The target is a DUF2188 domain-containing protein from Streptomyces.

Target sequence: MRVNKYAVTLDNGDVIRTSGTRNEAHARQIIEQHIKDGTSAQSAGRPSADSTDERCAGRTIDSIQLVERGRWG

Starting minibinder sequence: QLLSLNSIIHIDLDKKIIVIELFDGKKALSLRDRKLKKKVKIPLAAYPAKDIESYVRIGKRLAKKLGKRPFQIQINGPGGKESEIHNFA

All structures and binding changes here come from a computational model, and none has been measured.

## Variant 1

Is Ser83→Met/Glu84→Tyr in the binder favourable or unfavourable for binding?

Prediction: Strongly unfavourable, so the starting design remains the incumbent, the best so far.

Binder Ser83 lies in the fifth strand, pairing its backbone with target Val15 and Arg17, touching target Ile16 and hydrogen-bonding to target Arg55. Binder Glu84 only grazes the target. The variant cannot be placed reliably on the target. Methionine may crowd the paired strands, though the two swaps cannot be judged separately.

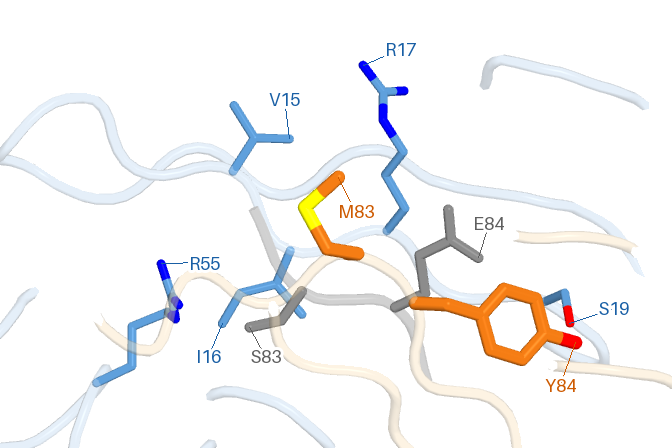
Ser83→Met/Glu84→Tyr overlaid on the incumbent's pose, with old side chains gray, new ones orange, and target Val15, Ile16, Arg17, Ser19 and Arg55 blue. These views use one predicted model apiece and draw its polar contacts as dashes; the text counts only contacts that most of the models share.

## Variant 2

How does Asp14→Glu/Lys15→Arg affect the thermodynamic favourability of binding?

Prediction: It goes up, and this variant becomes the incumbent.

Both swaps sit in a binder loop. Arginine keeps lysine's salt bridge to target Glu54 and adds a hydrogen bond to target Ser51, plausibly because its broad, charged tip can reach both. Binder position 14 makes no lasting contact before or after, but an indirect contribution is possible.

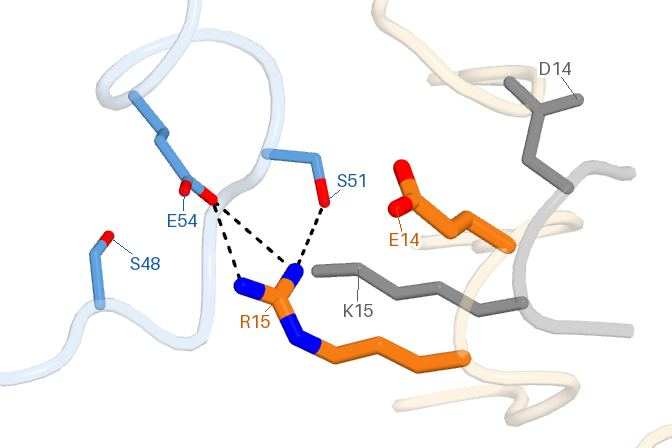
Asp14→Glu/Lys15→Arg with target Ser48, Ser51 and Glu54.

## Variant 3

With Glu21→Arg/Arg32→Phe, does the binder become more or less sticky toward the target?

Prediction: Much less sticky.

In the incumbent, neither Glu21, in the second strand, nor the loop residue Arg32 touches the target consistently. The variant has no dependable bound structure, and the contacts do not explain why.

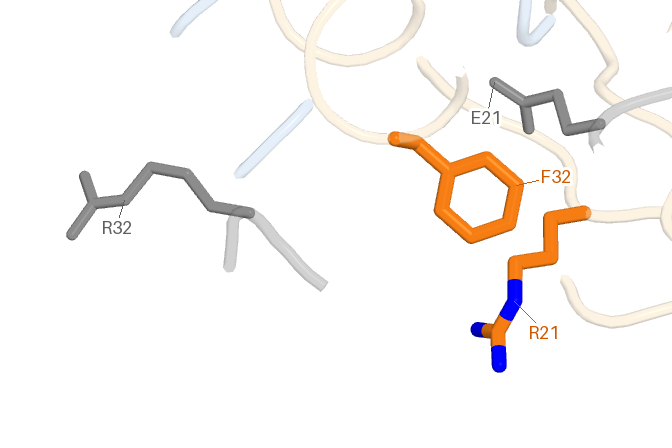
Glu21→Arg/Arg32→Phe overlaid on the incumbent's pose, with no target residue near enough to draw.

## Variant 4

Does Asp12→Ile/Asn76→Met favour or disfavour binding?

Prediction: It strongly disfavours binding.

Binder Asp12, in the first strand, hydrogen-bonds to target Ser51. Binder Asn76, in the fourth, rests against that serine and hydrogen-bonds to target Thr52. Hydrophobic replacements are poor partners for these hydroxyl-bearing residues, which may be why the variant's placement is uncertain.

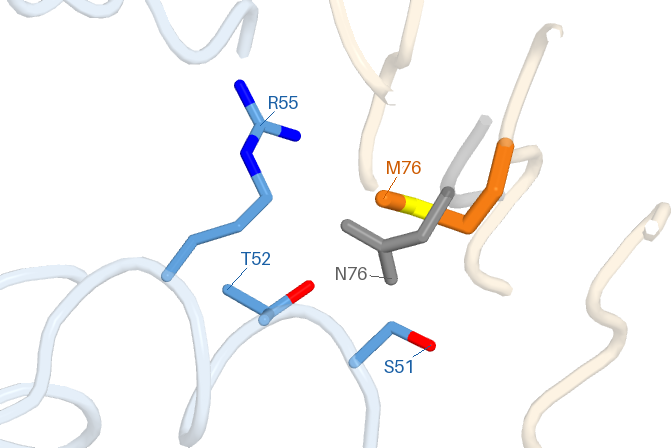
Asn76→Met with target Ser51, Thr52 and Arg55.

## Variant 5

What happens to the favourability of binding with Lys39→Arg/Asn76→Ser/Glu84→Lys?

Prediction: It falls sharply.

The binder's strand residues Lys39 and Glu84 only brush target Ala49 and Arg17, respectively. Binder Asn76 is more engaged, and serine may be too short to keep its contacts with target Ser51 and Thr52. With three swaps and no trustworthy complex, that remains a guess.

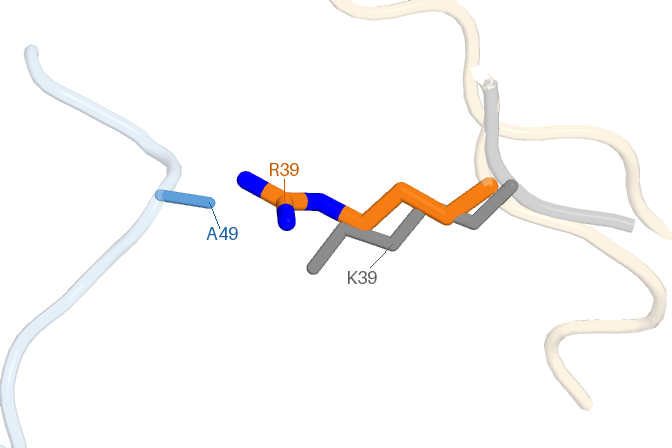
Lys39→Arg overlaid on the incumbent's pose, with target Ala49.

## Variant 6

Does Arg15→Trp/Lys81→Arg make the binder stickier or less sticky?

Prediction: Far less sticky.

Tryptophan has no charge to replace the salt bridge from binder Arg15 to target Glu54, and the bond to target Ser51 is also at risk. The other loop swap keeps its charge where binder Lys81 only skims target Arg55. Position 15 therefore seems the likelier cause, although no clear binding arrangement emerges.

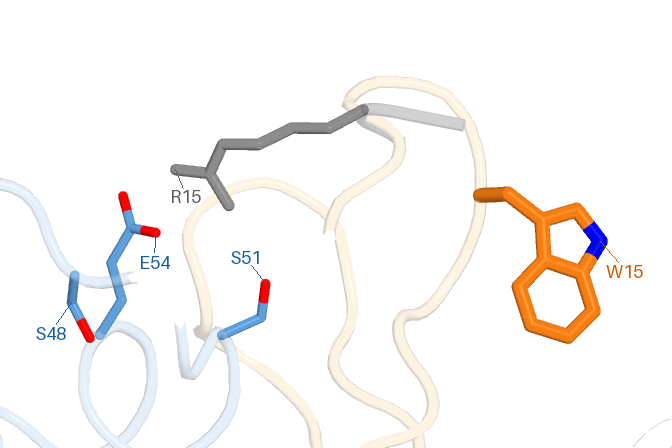
Arg15→Trp overlaid on the incumbent's pose, with target Ser48, Ser51 and Glu54.

## Variant 7

Is Glu84→Asp/Ile85→Met favourable or unfavourable for binding?

Prediction: Very unfavourable.

Unlike its lightly engaged neighbour Glu84, binder Ile85 nestles against target Ile16 and Ile30 while its backbone pairs with target Arg17 and Ser19. Branched isoleucine suits both a strand and a hydrophobic patch. Flexible methionine may steady that pairing less well, but the variant's own contacts are unresolved.

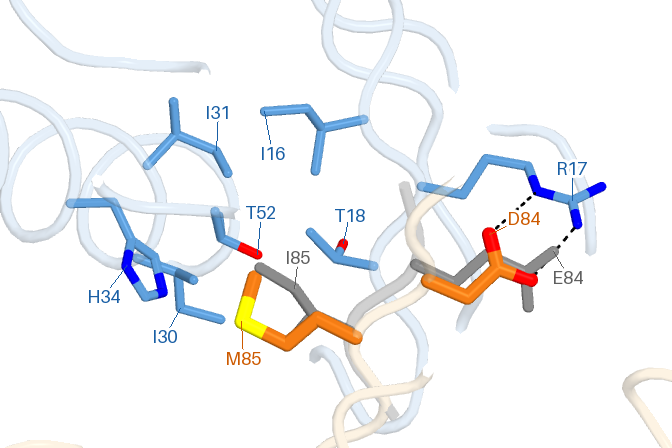
Glu84→Asp/Ile85→Met with target Ile16, Arg17, Ile30, Ile31 and His34.

## Variant 8

How does the favourability of binding respond to Ser83→Leu/Ile85→Tyr?

Prediction: It drops steeply.

Binder positions 83 and 85 project from the same face of their strand, and both touch target Ile16. Enlarging them together could push the paired backbones apart, which would account for the lack of a convincing fit.

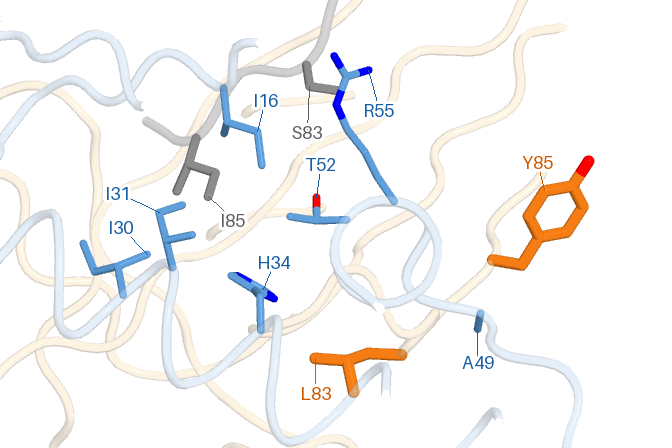
Ser83→Leu/Ile85→Tyr overlaid on the incumbent's pose, with target Ile16, Ile30, His34, Thr52 and Arg55.

## Variant 9

With Gln1→His/Arg15→Met/Ser83→Asp, is the binder more or less sticky?

Prediction: Much less sticky.

Binder Gln1, at the chain's tip, hardly meets target Gln29. Methionine removes the charge facing target Glu54, while aspartate puts a charge beside hydrophobic target Ile16. Either could be costly, and the modelled complex is too uncertain to distinguish them.

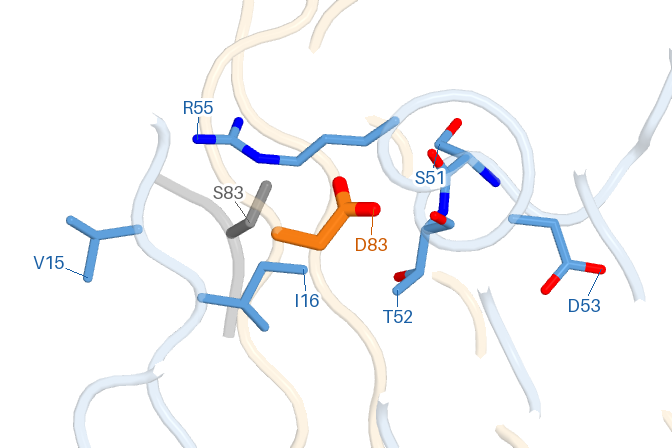
Ser83→Asp overlaid on the incumbent's pose, with target Val15, Ile16, Asp53 and Arg55.

## Variant 10

Does Ser83→Gln/His86→Gln work for or against binding?

Prediction: Heavily against it.

Both swaps alter the binder's fifth strand, where His86 hydrogen-bonds to target Ser19. Glutamine can also form hydrogen bonds, yet the variant finds no well-defined position. Polarity may be insufficient at binder position 83 if space is tight, though losing the histidine could matter too.

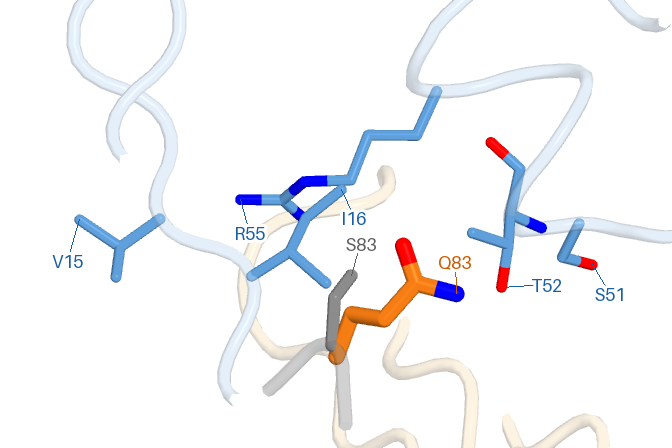
Ser83→Gln overlaid on the incumbent's pose, with target Val15, Ile16, Ser51, Thr52 and Arg55.

## Variant 11

How is the favourability of binding affected by Lys81→Glu/Ile85→Ala?

Prediction: It goes far down.

Alanine is probably too small to fill the space that binder Ile85 occupies against target Ile16 and Ile30. The charge reversal at binder position 81 might seem to suit nearby target Arg55, but there is no reliable structure to show such a pairing.

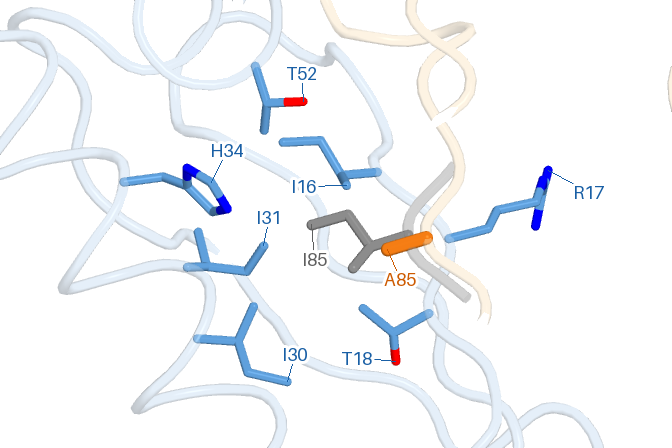
Ile85→Ala overlaid on the incumbent's pose, with target Ile16, Ile30, Ile31 and His34.

## Variant 12

Does Leu31→Gln/Ser83→Glu/Glu84→Asp leave the binder stickier or less sticky?

Prediction: Far less sticky.

Binder Leu31, in the first helix, leans on target Gln33, and glutamine would make that contact more polar. Glutamate brings both bulk and charge beside target Ile16. Crowding there is again plausible, but the variant's placement is doubtful and no swap is tested alone.

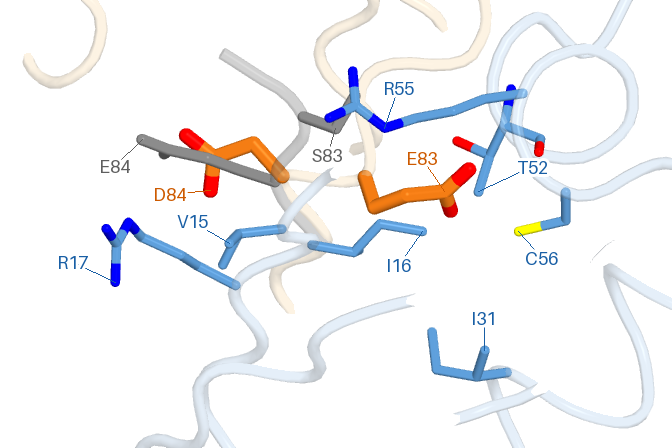
Ser83→Glu/Glu84→Asp overlaid on the incumbent's pose, with target Val15, Ile16, Arg17 and Arg55.

## Variant 13

Is Arg15→Lys/Ala45→Ser/Gln74→His favourable or unfavourable for binding?

Prediction: Favourable, and all three swaps pass into the new incumbent.

In the binder's fourth strand, His74 keeps glutamine's hydrogen bond to target Thr52 and now also presses against that residue and target His34. A compact polar ring can do both jobs, which may explain the gain. The restored binder Lys15 holds the salt bridge to target Glu54 but gives up the bond to target Ser51, and loop position 45 still has no regular contact.

Elsewhere, binder Lys39 gains a hydrogen bond to the backbone of target Ala49, while binder Glu21 comes near the similarly charged target Asp50.

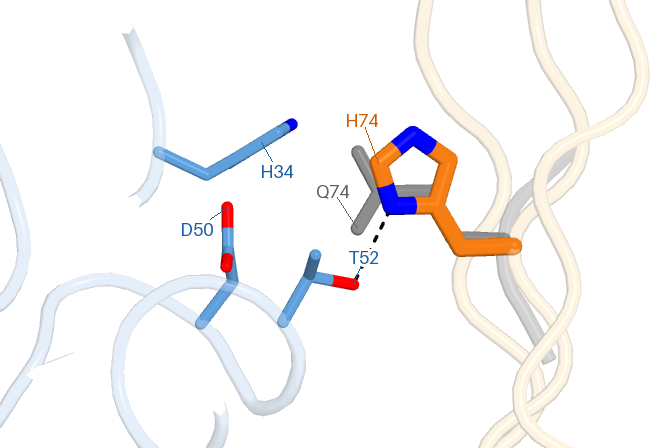
Gln74→His with target His34, Asp50 and Thr52.

## Variant 14

What does Arg32→Phe/Ile52→Ser do to the favourability of binding?

Prediction: It lowers it greatly.

Binder Arg32 now grazes target Gln33 and Asp37, whereas phenylalanine keeps no contact, and the binder shifts on the target. Binder position 52, in the second helix, engages the target in neither form. Losing a positive charge near target Asp37 or disturbing the binder's fold could matter, but the contacts alone do not explain so large a change.

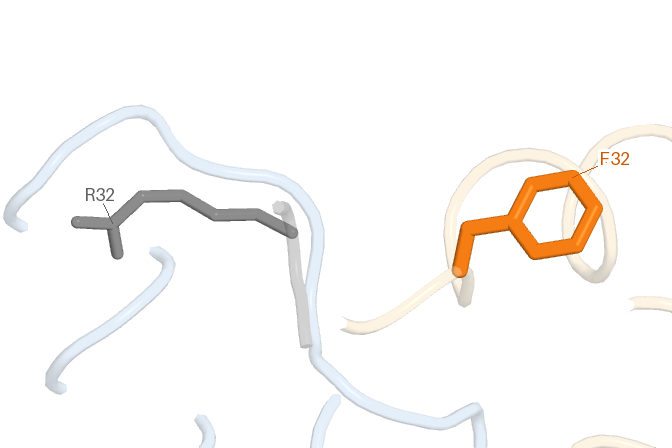
Arg32→Phe with the incumbent overlaid on the variant's pose and no target residue near enough to draw.

## Variant 15

With Leu31→Gln/Ile85→Lys, does the binder become more or less sticky?

Prediction: Much less sticky.

Lysine would bring a charge against target Ile16 and Ile30, where shedding its water is likely to be costly. The binder also loses the leucine that rests on target Gln33. No credible bound arrangement appears, and either swap may contribute.

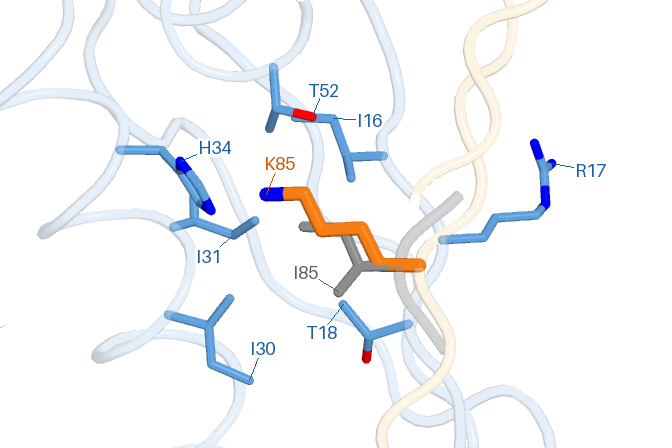
Ile85→Lys overlaid on the incumbent's pose, with target Ile16, Ile30, Ile31 and His34.

## Variant 16

Does His10→Asn/Gly77→Phe favour or disfavour binding?

Prediction: It favours binding, and this variant becomes the incumbent.

In the binder's first strand, Asn10 keeps histidine's contact with target Asp50 and adds a hydrogen bond to target Thr52, a natural partner for an amide. Binder Phe77, in a loop, retains glycine's backbone bond to target Arg55.

Binder Glu14 now forms a salt bridge with target Arg55, and binder Asp12 and Glu21 settle against target Ser51 and Asp50, respectively. Hydrogen bonds are lost from binder Ser83 to target Arg55 and from the side chain of binder Asn87 to target Ser19. The benefit may come from either swap or from this wider adjustment.

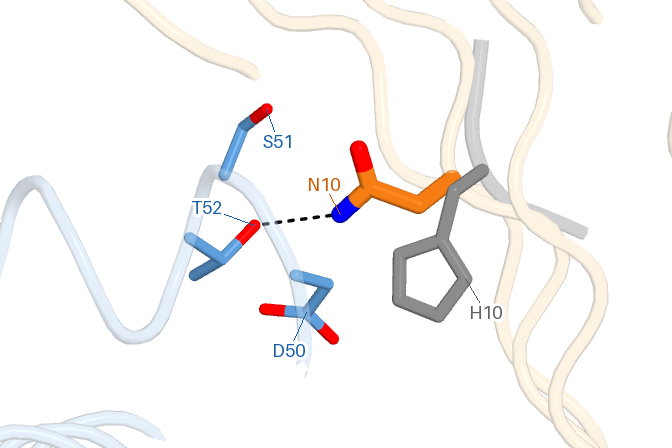
His10→Asn with target Asp50, Ser51 and Thr52.

## What the target wants

Variant 16 is the best design overall, with far better predicted binding than the start and a confidently modelled interface. It carries His10→Asn/Asp14→Glu/Ala45→Ser/Gln74→His/Gly77→Phe.

Final sequence: QLLSLNSIINIDLEKKIIVIELFDGKKALSLRDRKLKKKVKIPLSAYPAKDIESYVRIGKRLAKKLGKRPFQIHINFPGGKESEIHNFA

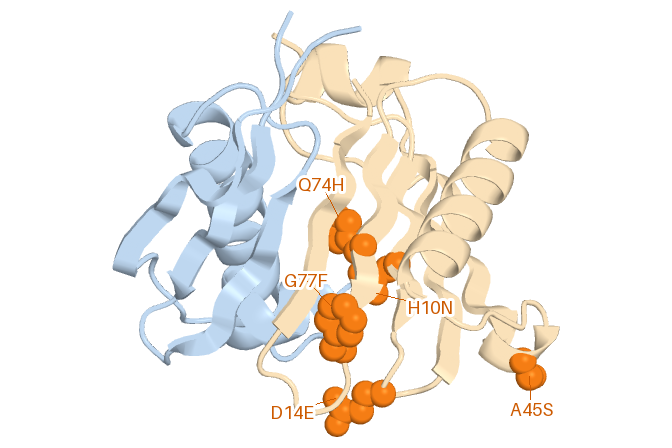
The final complex, with the target pale blue, the binder pale orange and side chains that differ from the start as orange spheres.

The predictions favour a binder strand whose positions 83, 85 and 87 pair backbone to backbone with target Val15, Arg17 and Ser19. They point to a small serine at 83 and a branched, hydrophobic isoleucine at 85, against target Ile16 and Ile30.

Around target Asp50 to Arg55, they favour polar and charged partners. Binder Asn10, Asp12, His74 and Asn76 surround target Ser51 and Thr52. Lysine or arginine at binder position 15 meets target Glu54, and binder Glu14 meets target Arg55. In the final model, the unchanged binder Arg34 also forms salt bridges with target Asp37 and Asp53.

Because every variant combines swaps, each positional preference is an inference. With that caution, the predictions favour binders that avoid larger residues at 83, methionine, tyrosine, alanine or lysine at 85, an uncharged residue at 15, methionine or serine at 76, and phenylalanine at 32.